Designing a minibinder for a Bacteroides YopX family protein

The target is a YopX family protein from Bacteroides.

Target sequence: MGKDINNEREIKFRAKAINDDFFKGEWVYGYYTKELWSGNLLGVITDGANDIPIQVETLGQFTGFCDKNVKEIYEYDIVRVYAKDGAFNIVVKWSNESMAFMACYVDGNQSPFSWFSNMLIFGLEVVGNVFDNPDLIIRNDNGDNTIRGKA

Starting binder: MDFFDRLTVEAEADGDRLTLTFSDGSSLELERDDDGAELIAYPPPTDRELSAEQTLNPAAREAADRLFDRAEAGDFTIDDLRRLIAAARQ

Predicted structure:
């Protein structure tokens, strides 16, 4: 199935599982719901086969777009944009005020993420996320937006 | 109604430079010479100047030349831009 002529964005999410003896804090992908577990209301991601309690602060929504490598772009991903004088990173965040996914720059400014998918004709590249790679969004003292660190 | 249907655009041609200014405050600049062409994209206005630049492949250059011609003739439409973007993504 190469194309979906329904043109409908899949509503799906990711989050880190809780980190305990049974769940190891790994990224899990699927559908978000809330469930009662031993009388406690927990955030859960399900893939239809497994219901996994999550760290709700890491919950992010699929944006409906893929990067140049066909990697799905989620809320809180760090996405590299290639510019004339180098590359810069943006963070993808949902904005309730704007009712849209936003491209958030390191200086605190924002532009609609839809602009990048429709106007900016460059490939976008997911290079990490804010939970695993906080060092990828650091602005150094020289005002240079460089990528730092190795896994 | 797609993304482009929600924008109005004004084209300003000056020789081998074409500036497209959109109603959301973003803009595109096309610059060409005998050796090639560049597309420079500016996202909607922020406190800081941000831009991204791409050198156009041959198919996109042909689309850009048609876009220049139509802008100079006053015949520019948003569909000319759609064609350029589609060619540039190849």
């Amino acid at each position: 199935m190469g194309k979906d002529i329904n043109n409908e964005r899949e509503i799906k999410f990711r989050a880190k599982a809780i980190n305990d003896d049974f769940f190891k804090g790994e990224w899990v992908y699927g559908y978000y719901t809330k469930e009662l577990w031993s009388g406690n209301l927990l955030g859960v991601i399900t893939d239809g086969a497994n219901d996994i309690p999550i760290q709700v602060e890491t919950l992010g929504q699929f944006t409906g777009f893929c990067d140049k490598n066909v990697k799905e772009i989620y809320e809180y991903d760090i996405v590299r944009v290639y510019a004339k004088d180098g590359a810069f990173n943006i963070v993808v965040k949902w904005s309730n005020e704007s009712m849209a996914f936003m491209a958030c720059y390191v200086d605190g400014n924002q532009s609609p993420f839809s602009w990048f998918s429709n106007m900016l004709i460059f490939g976008l590249e997911v290079v990490g996320n804010v939970f695993d790679n906080p060092d990828l969004i650091i602005r150094n003292d020289n005002g240079d937006n460089t990528i730092r660190g190795k896994a | 109604m797609d993304f482009f249907d929600r924008l109005t655009v004004e084209a300003e041609a000056d020789g081998d430079r074409l500036t497209l200014t959109f109603s959301d405050g973003s803009s595109l600049e096309l610059e060409r010479d005998d050796d090639g062409a560049e597309l420079i994209a500016y996202p909607p206005p922020t406190d800081r100047e941000l831009s991204a630049e791409q050198t156009l492949n041959p198919a996109a250059r042909e689309a850009a030349d048609r876009l220049f011609d139509r802008a100079e003739a006053g015949d520019f439409t948003i569909d000319d831009l759609r064609r350029l973007i589609a060619a540039a993504r190849q």

Every structure and outcome here comes from computation, so "stronger" and "weaker" describe predictions, not measured affinities.

1. Q: The first mutant changes the binder's L to Y at position 39 and P to L at position 44. Is it predicted to bind more strongly, more weakly or the same? A: More weakly. It puts an aromatic ring on strand 4 and frees a loop from proline's constraint. Neither it nor the starting design docks convincingly, so contacts cannot explain the difference. The starting design remains the incumbent.

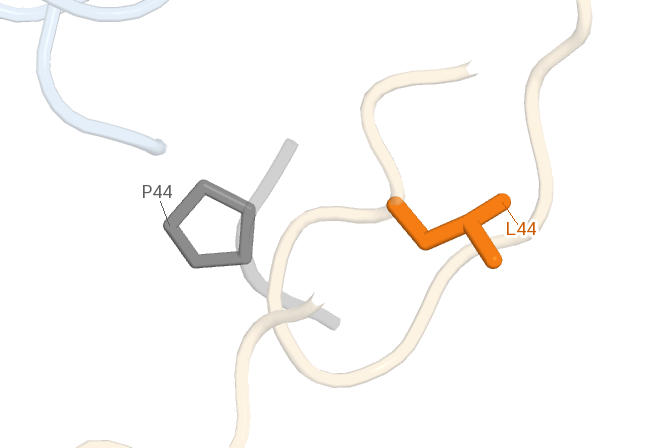
P to L at position 44, with the old binder laid onto the new pose and no target residue close enough to draw; close-ups show old side chains in gray, new ones in orange and target residues in blue. Dashes in these pictures mark polar contacts in a single prediction; the text goes by what most predictions agree on, which may be fewer bonds.

2. Q: What do F to R at position 3 and S to A at position 26 do to predicted binding? A: They weaken it. A loop ring becomes a positive charge and strand 3 loses a hydroxyl, but the binder's placement stays uncertain. Both mutations are dropped.

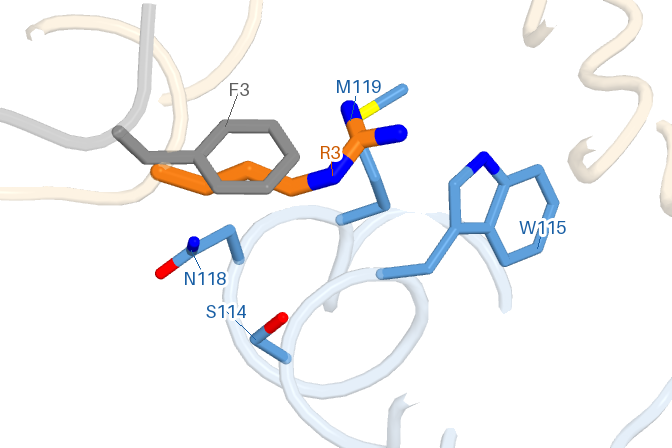
F to R at position 3, with target S114, W115, N118 and M119.

3. Q: In which direction do Y to F at position 42 and S to A at position 51 push predicted binding? A: Downward. Each removes a hydroxyl, one from strand 4 and one from a loop. Without a reliable complex, we cannot tell whether either group had a partner. The incumbent stays.

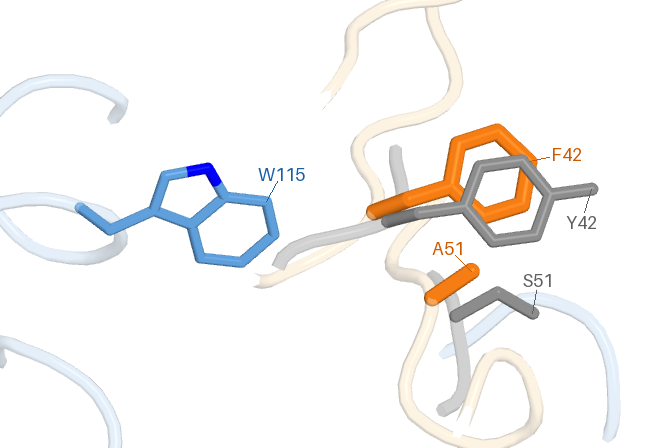
S to A at position 51 and Y to F at position 42, with target W115.

4. Q: What is the predicted consequence of D to S at position 47 with A to G at position 88? A: Decline. A loop loses a negative charge and helix 2 loses a methyl group. No dependable interface emerges, and the pair is set aside.

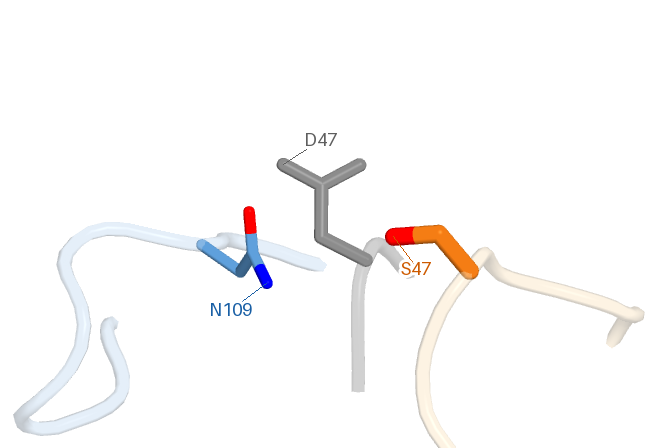
D to S at position 47, with target N109.

5. Q: Sort R to Q at position 48 with E to M at position 53 by predicted binding: stronger, weaker or unchanged? A: Weaker. The mutant removes a positive charge from a loop and a negative one from strand 5. Its docking is too uncertain to say which matters, and neither mutation is kept.

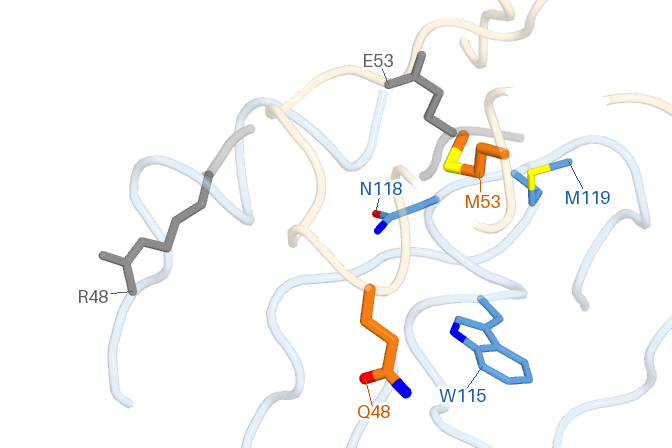
R to Q at position 48 and E to M at position 53, with target W115, N118 and M119 and the old binder laid onto the new pose.

6. Q: What are G to E at position 36 and T to V at position 46 expected to do to binding? A: Weaken it. Strand 4 trades flexible glycine for an acid, and a loop residue becomes hydrophobic at about the same size. There are still no trustworthy contacts to interpret, and the incumbent holds.

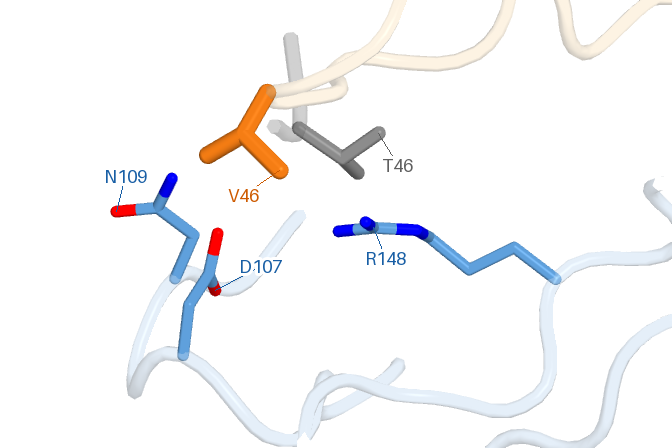
T to V at position 46, with target D107, N109 and R148 and the old binder laid onto the new pose.

7. Q: Which way does modelled binding move with F to R at position 3 and D to K at position 47? A: Downward. Both loop mutations add positive charge without settling the binder onto the target. R3 has now failed to help with two different partners, though it has never been tested alone. The pair is discarded.

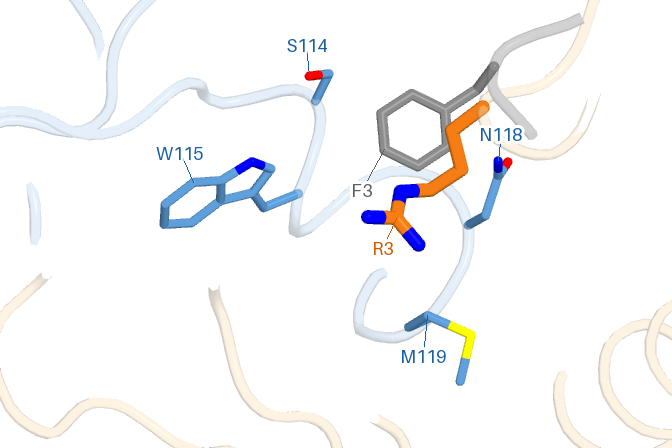
F to R at position 3, with target S114, W115, N118 and M119.

8. Q: What verdict describes predicted binding after R to V at position 48 and E to M at position 53? A: Decline. This repeats mutant 5 with a hydrophobic loop residue in place of glutamine, and the complex is again unresolved. Both mutants remove the same two charges, so neither position can be singled out. We keep the starting design.

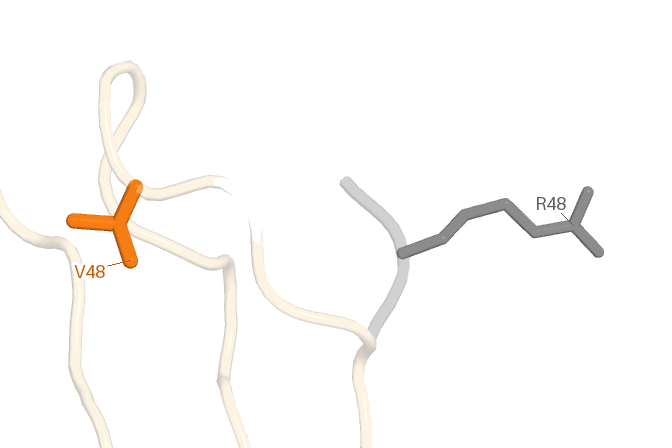
R to V at position 48, with the old binder laid onto the new pose and no target residue near enough to draw.

9. Q: Do L to R at position 50 and A to G at position 88 give a stronger, weaker or unchanged binder in the prediction? A: Much stronger, and a credible complex appears. The binder's loop residue R50 lies against target Y105, while G88 in helix 2 just grazes target I121. Arginine's long chain and flat, charged tip suit an aromatic neighbor. Since G88 did not rescue mutant 4, R50 is the likelier contributor, but it may need G88 alongside. This mutant becomes the incumbent.

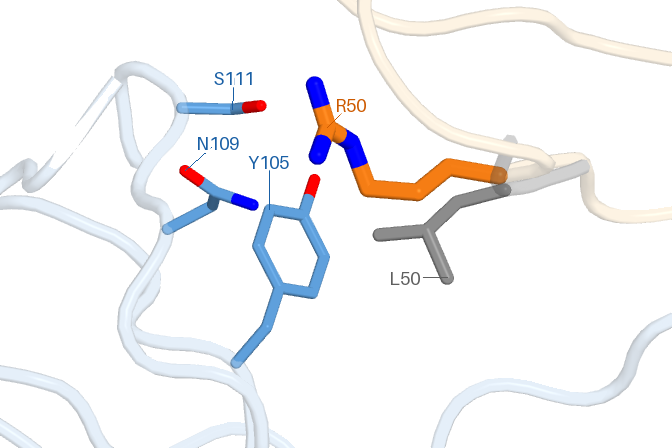
L to R at position 50, with target Y105, N109 and S111.

10. Q: What do L to M at position 39 and L to Y at position 84 do to computed binding? A: They weaken it sharply, and the docking becomes unreliable. In the incumbent, both leucines rest against target I121, one from strand 4 and one from helix 2. Flexible methionine or bulky tyrosine may spoil that fit between branched hydrophobic side chains. Both leucines stay.

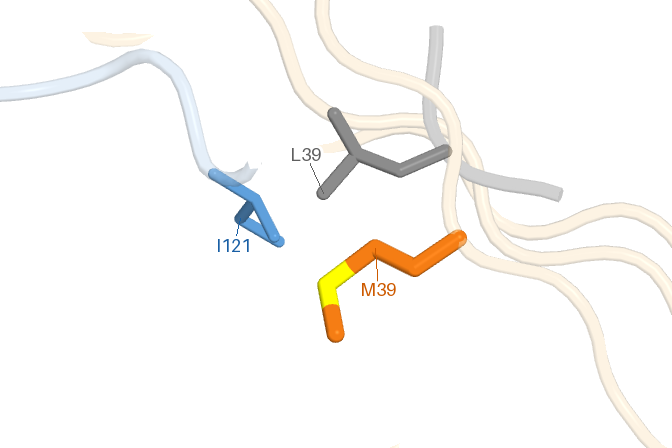
L to M at position 39, with target I121 and the mutant laid onto the incumbent's pose.

11. Q: Where do L to R at position 56 and I to L at position 85 push predicted binding? A: Far downward, leaving no clear binding mode. In the incumbent, loop residue L56 brushes target I121, and I85 in helix 2 sits against target M119 and I121. A charge beside this hydrophobic patch could be costly, as could shifting the side chain's branch point at position 85. Neither mutation carries forward.

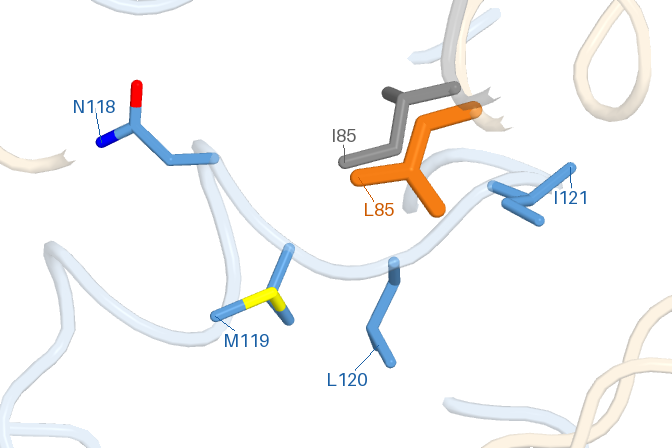
I to L at position 85, with target N118, M119, L120 and I121 and the mutant laid onto the incumbent's pose.

12. Q: What is predicted for F to Y at position 22 with Q to L at position 54? A: Decline, and a steep one. The incumbent's F22, on strand 2, touches target M119, and its Q54, on strand 5, touches target F122. The mutant cannot be placed with confidence. The new hydroxyl may sit poorly in a nonpolar spot, or position 54 may need an amide's hydrogen bonding ability. The incumbent stands.

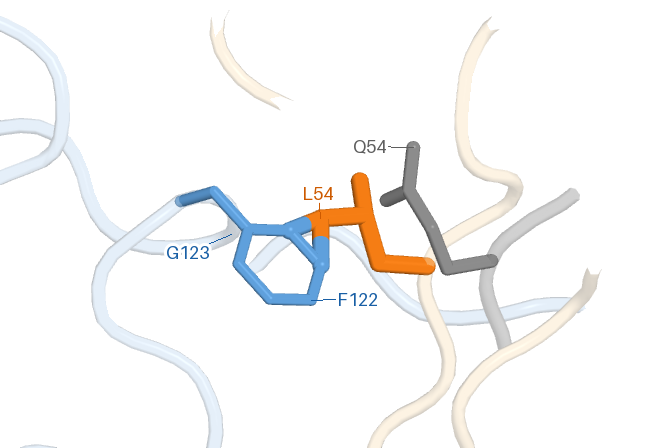
Q to L at position 54, with target F122 and G123.

13. Q: Which predicted bin fits F to S at position 3 with P to I at position 44: stronger, weaker or no change? A: Weaker, by a wide margin, with no convincing complex left. Both are loop positions. The incumbent's F3 covers target S114, W115, N118 and M119. Its P44 nestles against target P112 and W115 and makes a backbone hydrogen bond to target S111. Serine cannot cover as much surface, and isoleucine lacks proline's rigid ring, so either may loosen the hold around target W115. Both are rejected.

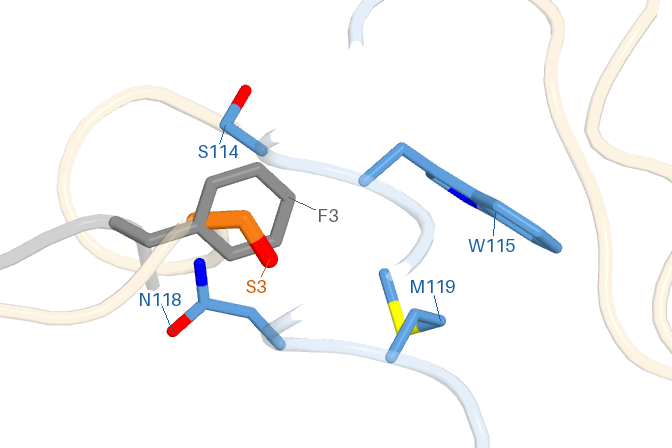
F to S at position 3, with target S114, W115, N118 and M119 and the mutant laid onto the incumbent's pose.

14. Q: How do M to Q at position 1 and L to I at position 28 affect expected binding? A: They weaken it greatly, and the pose turns uncertain. The incumbent's M1, at the start of the chain, has no lasting contact with the target, and its L28, on strand 3, only skims target M119. Such light contact does not explain so large a drop. The incumbent is unchanged.

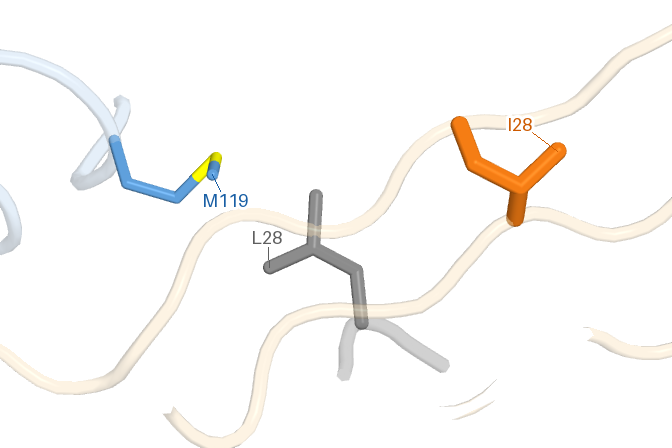
L to I at position 28, with target M119 and the mutant laid onto the incumbent's pose.

15. Q: In which direction do F to Y at position 4 and A to V at position 52 move predicted binding? A: Far upward. The binder's loop residue Y4 keeps phenylalanine's contacts with target N118 and M119 and adds a hydrogen bond to the backbone of that N118. On strand 5, A52 touches target F122, whereas V52 reaches target V81, A83, F88 and L120, apparently filling a hydrophobic pocket. The binder's Q54 gains contact with target L120 and I121 and a hydrogen bond to the backbone of target F122, while its L39 leaves target I121. Either mutation could drive the gain, and both enter the incumbent.

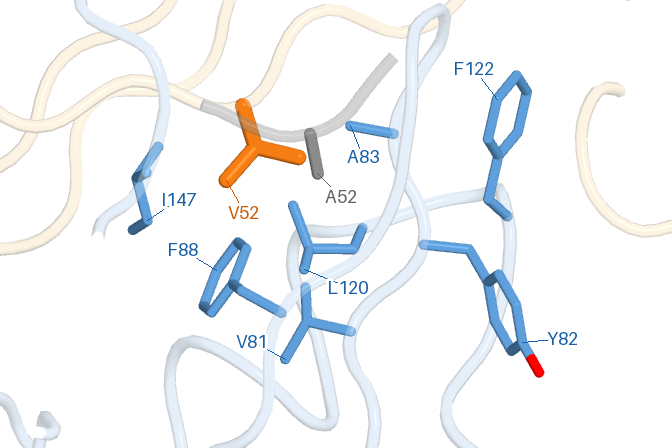
A to V at position 52, with target V81, Y82, A83, F88, L120 and F122.

16. Q: Give a verdict on the modelled effect of F to Y at position 3 with S to P at position 51. A: Decline, and a large one. The binder's Y3 meets the same target residues as F3, and loop position 51 makes no steady contact either way. Elsewhere, binder S26 loses its hydrogen bond and packing with target W115, and binder P43 parts from target F116. The hydroxyl may fit badly or proline may distort the loop, but the contacts leave the cause open. Neither is kept.

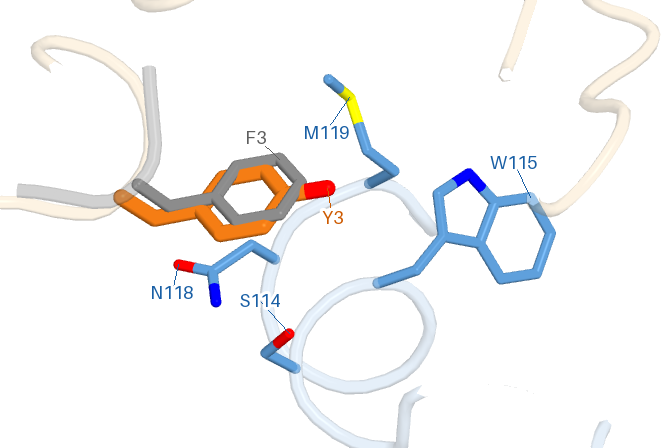
F to Y at position 3, with target S114, W115, N118 and M119.

17. Q: Are T to P at position 46 and D to N at position 47 predicted to make binding stronger, weaker or no different? A: Stronger. Neither loop position has a steady target contact in the incumbent. P46 still has none, though it may stiffen the loop. N47 now leans on target Y105 and hydrogen bonds to the backbone of target Q110, plausibly because its amide can donate a bond where aspartate cannot. Binder L39 returns to target I121, binder Y42's backbone bonds to target W115, and binder Q54 bonds to the backbone of target Y82. The binder's S26 and P43 lose the same contacts as in mutant 16, so those losses alone probably do not explain that decline. Both mutations are kept, with the credit undivided.

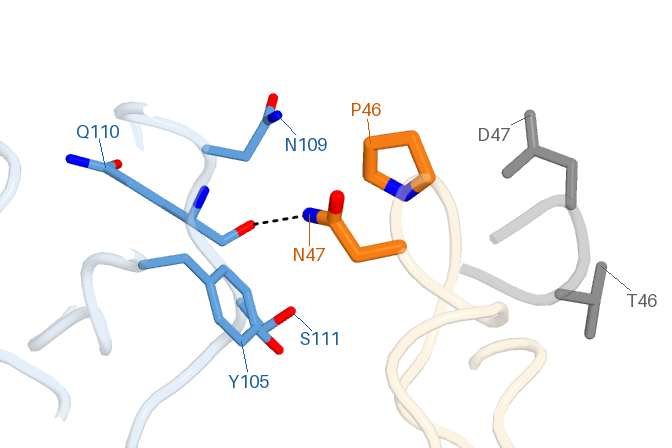
D to N at position 47 and T to P at position 46, with target Y105, N109, Q110 and S111 and the old binder laid onto the new pose.

Mutant 17 is the best design overall, combining the mutations of mutants 9, 15 and 17. It has a confidently modelled interface and is predicted to bind far better than the start.

Final binder: MDFYDRLTVEAEADGDRLTLTFSDGSSLELERDDDGAELIAYPPPPNRERSVEQTLNPAAREAADRLFDRAEAGDFTIDDLRRLIAAGRQ

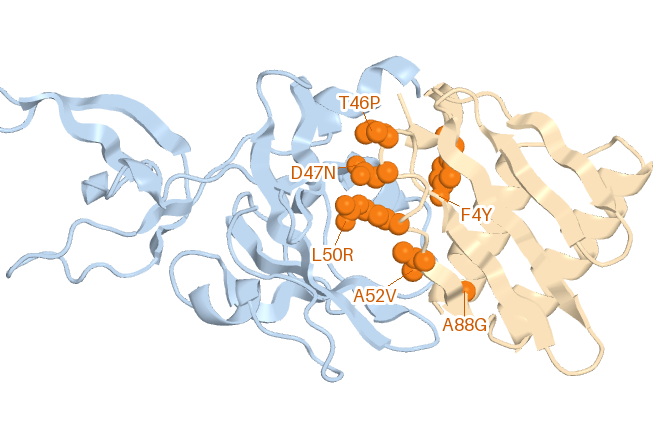
The whole final complex, with the target in pale blue, the binder in pale orange and side chains that differ from the start as orange spheres.

For this target, the predictions favor hydrophobic cover over its W115, M119 and I121. The binder's F3, A41, P43 and P44 surround target W115. Its F3, Y4, F22, L28 and L81 meet target M119, and its L39 and R89 meet target I121. A compact, branched side chain at binder position 52 suits the pocket formed by target V81, A83, F88 and L120.

They also favor polar groups that reach the target's backbone: tyrosine at binder position 4, amides at 47 and 54, and arginine at 89, which bonds to target S117 and L120. Charges work where they have partners. Binder R50 lies against target Y105 and N109 and forms a salt bridge with target D107, while binder E38 and E53 both pair with target K84.

The predictions argue against replacing the binder's F3 or P44, losing its Q54 amide, adding charge or bulk near target I121, or assuming that similar hydrophobic residues are interchangeable. Because every mutation came with a partner, these cautions rest on pairs and remain tentative for any single position.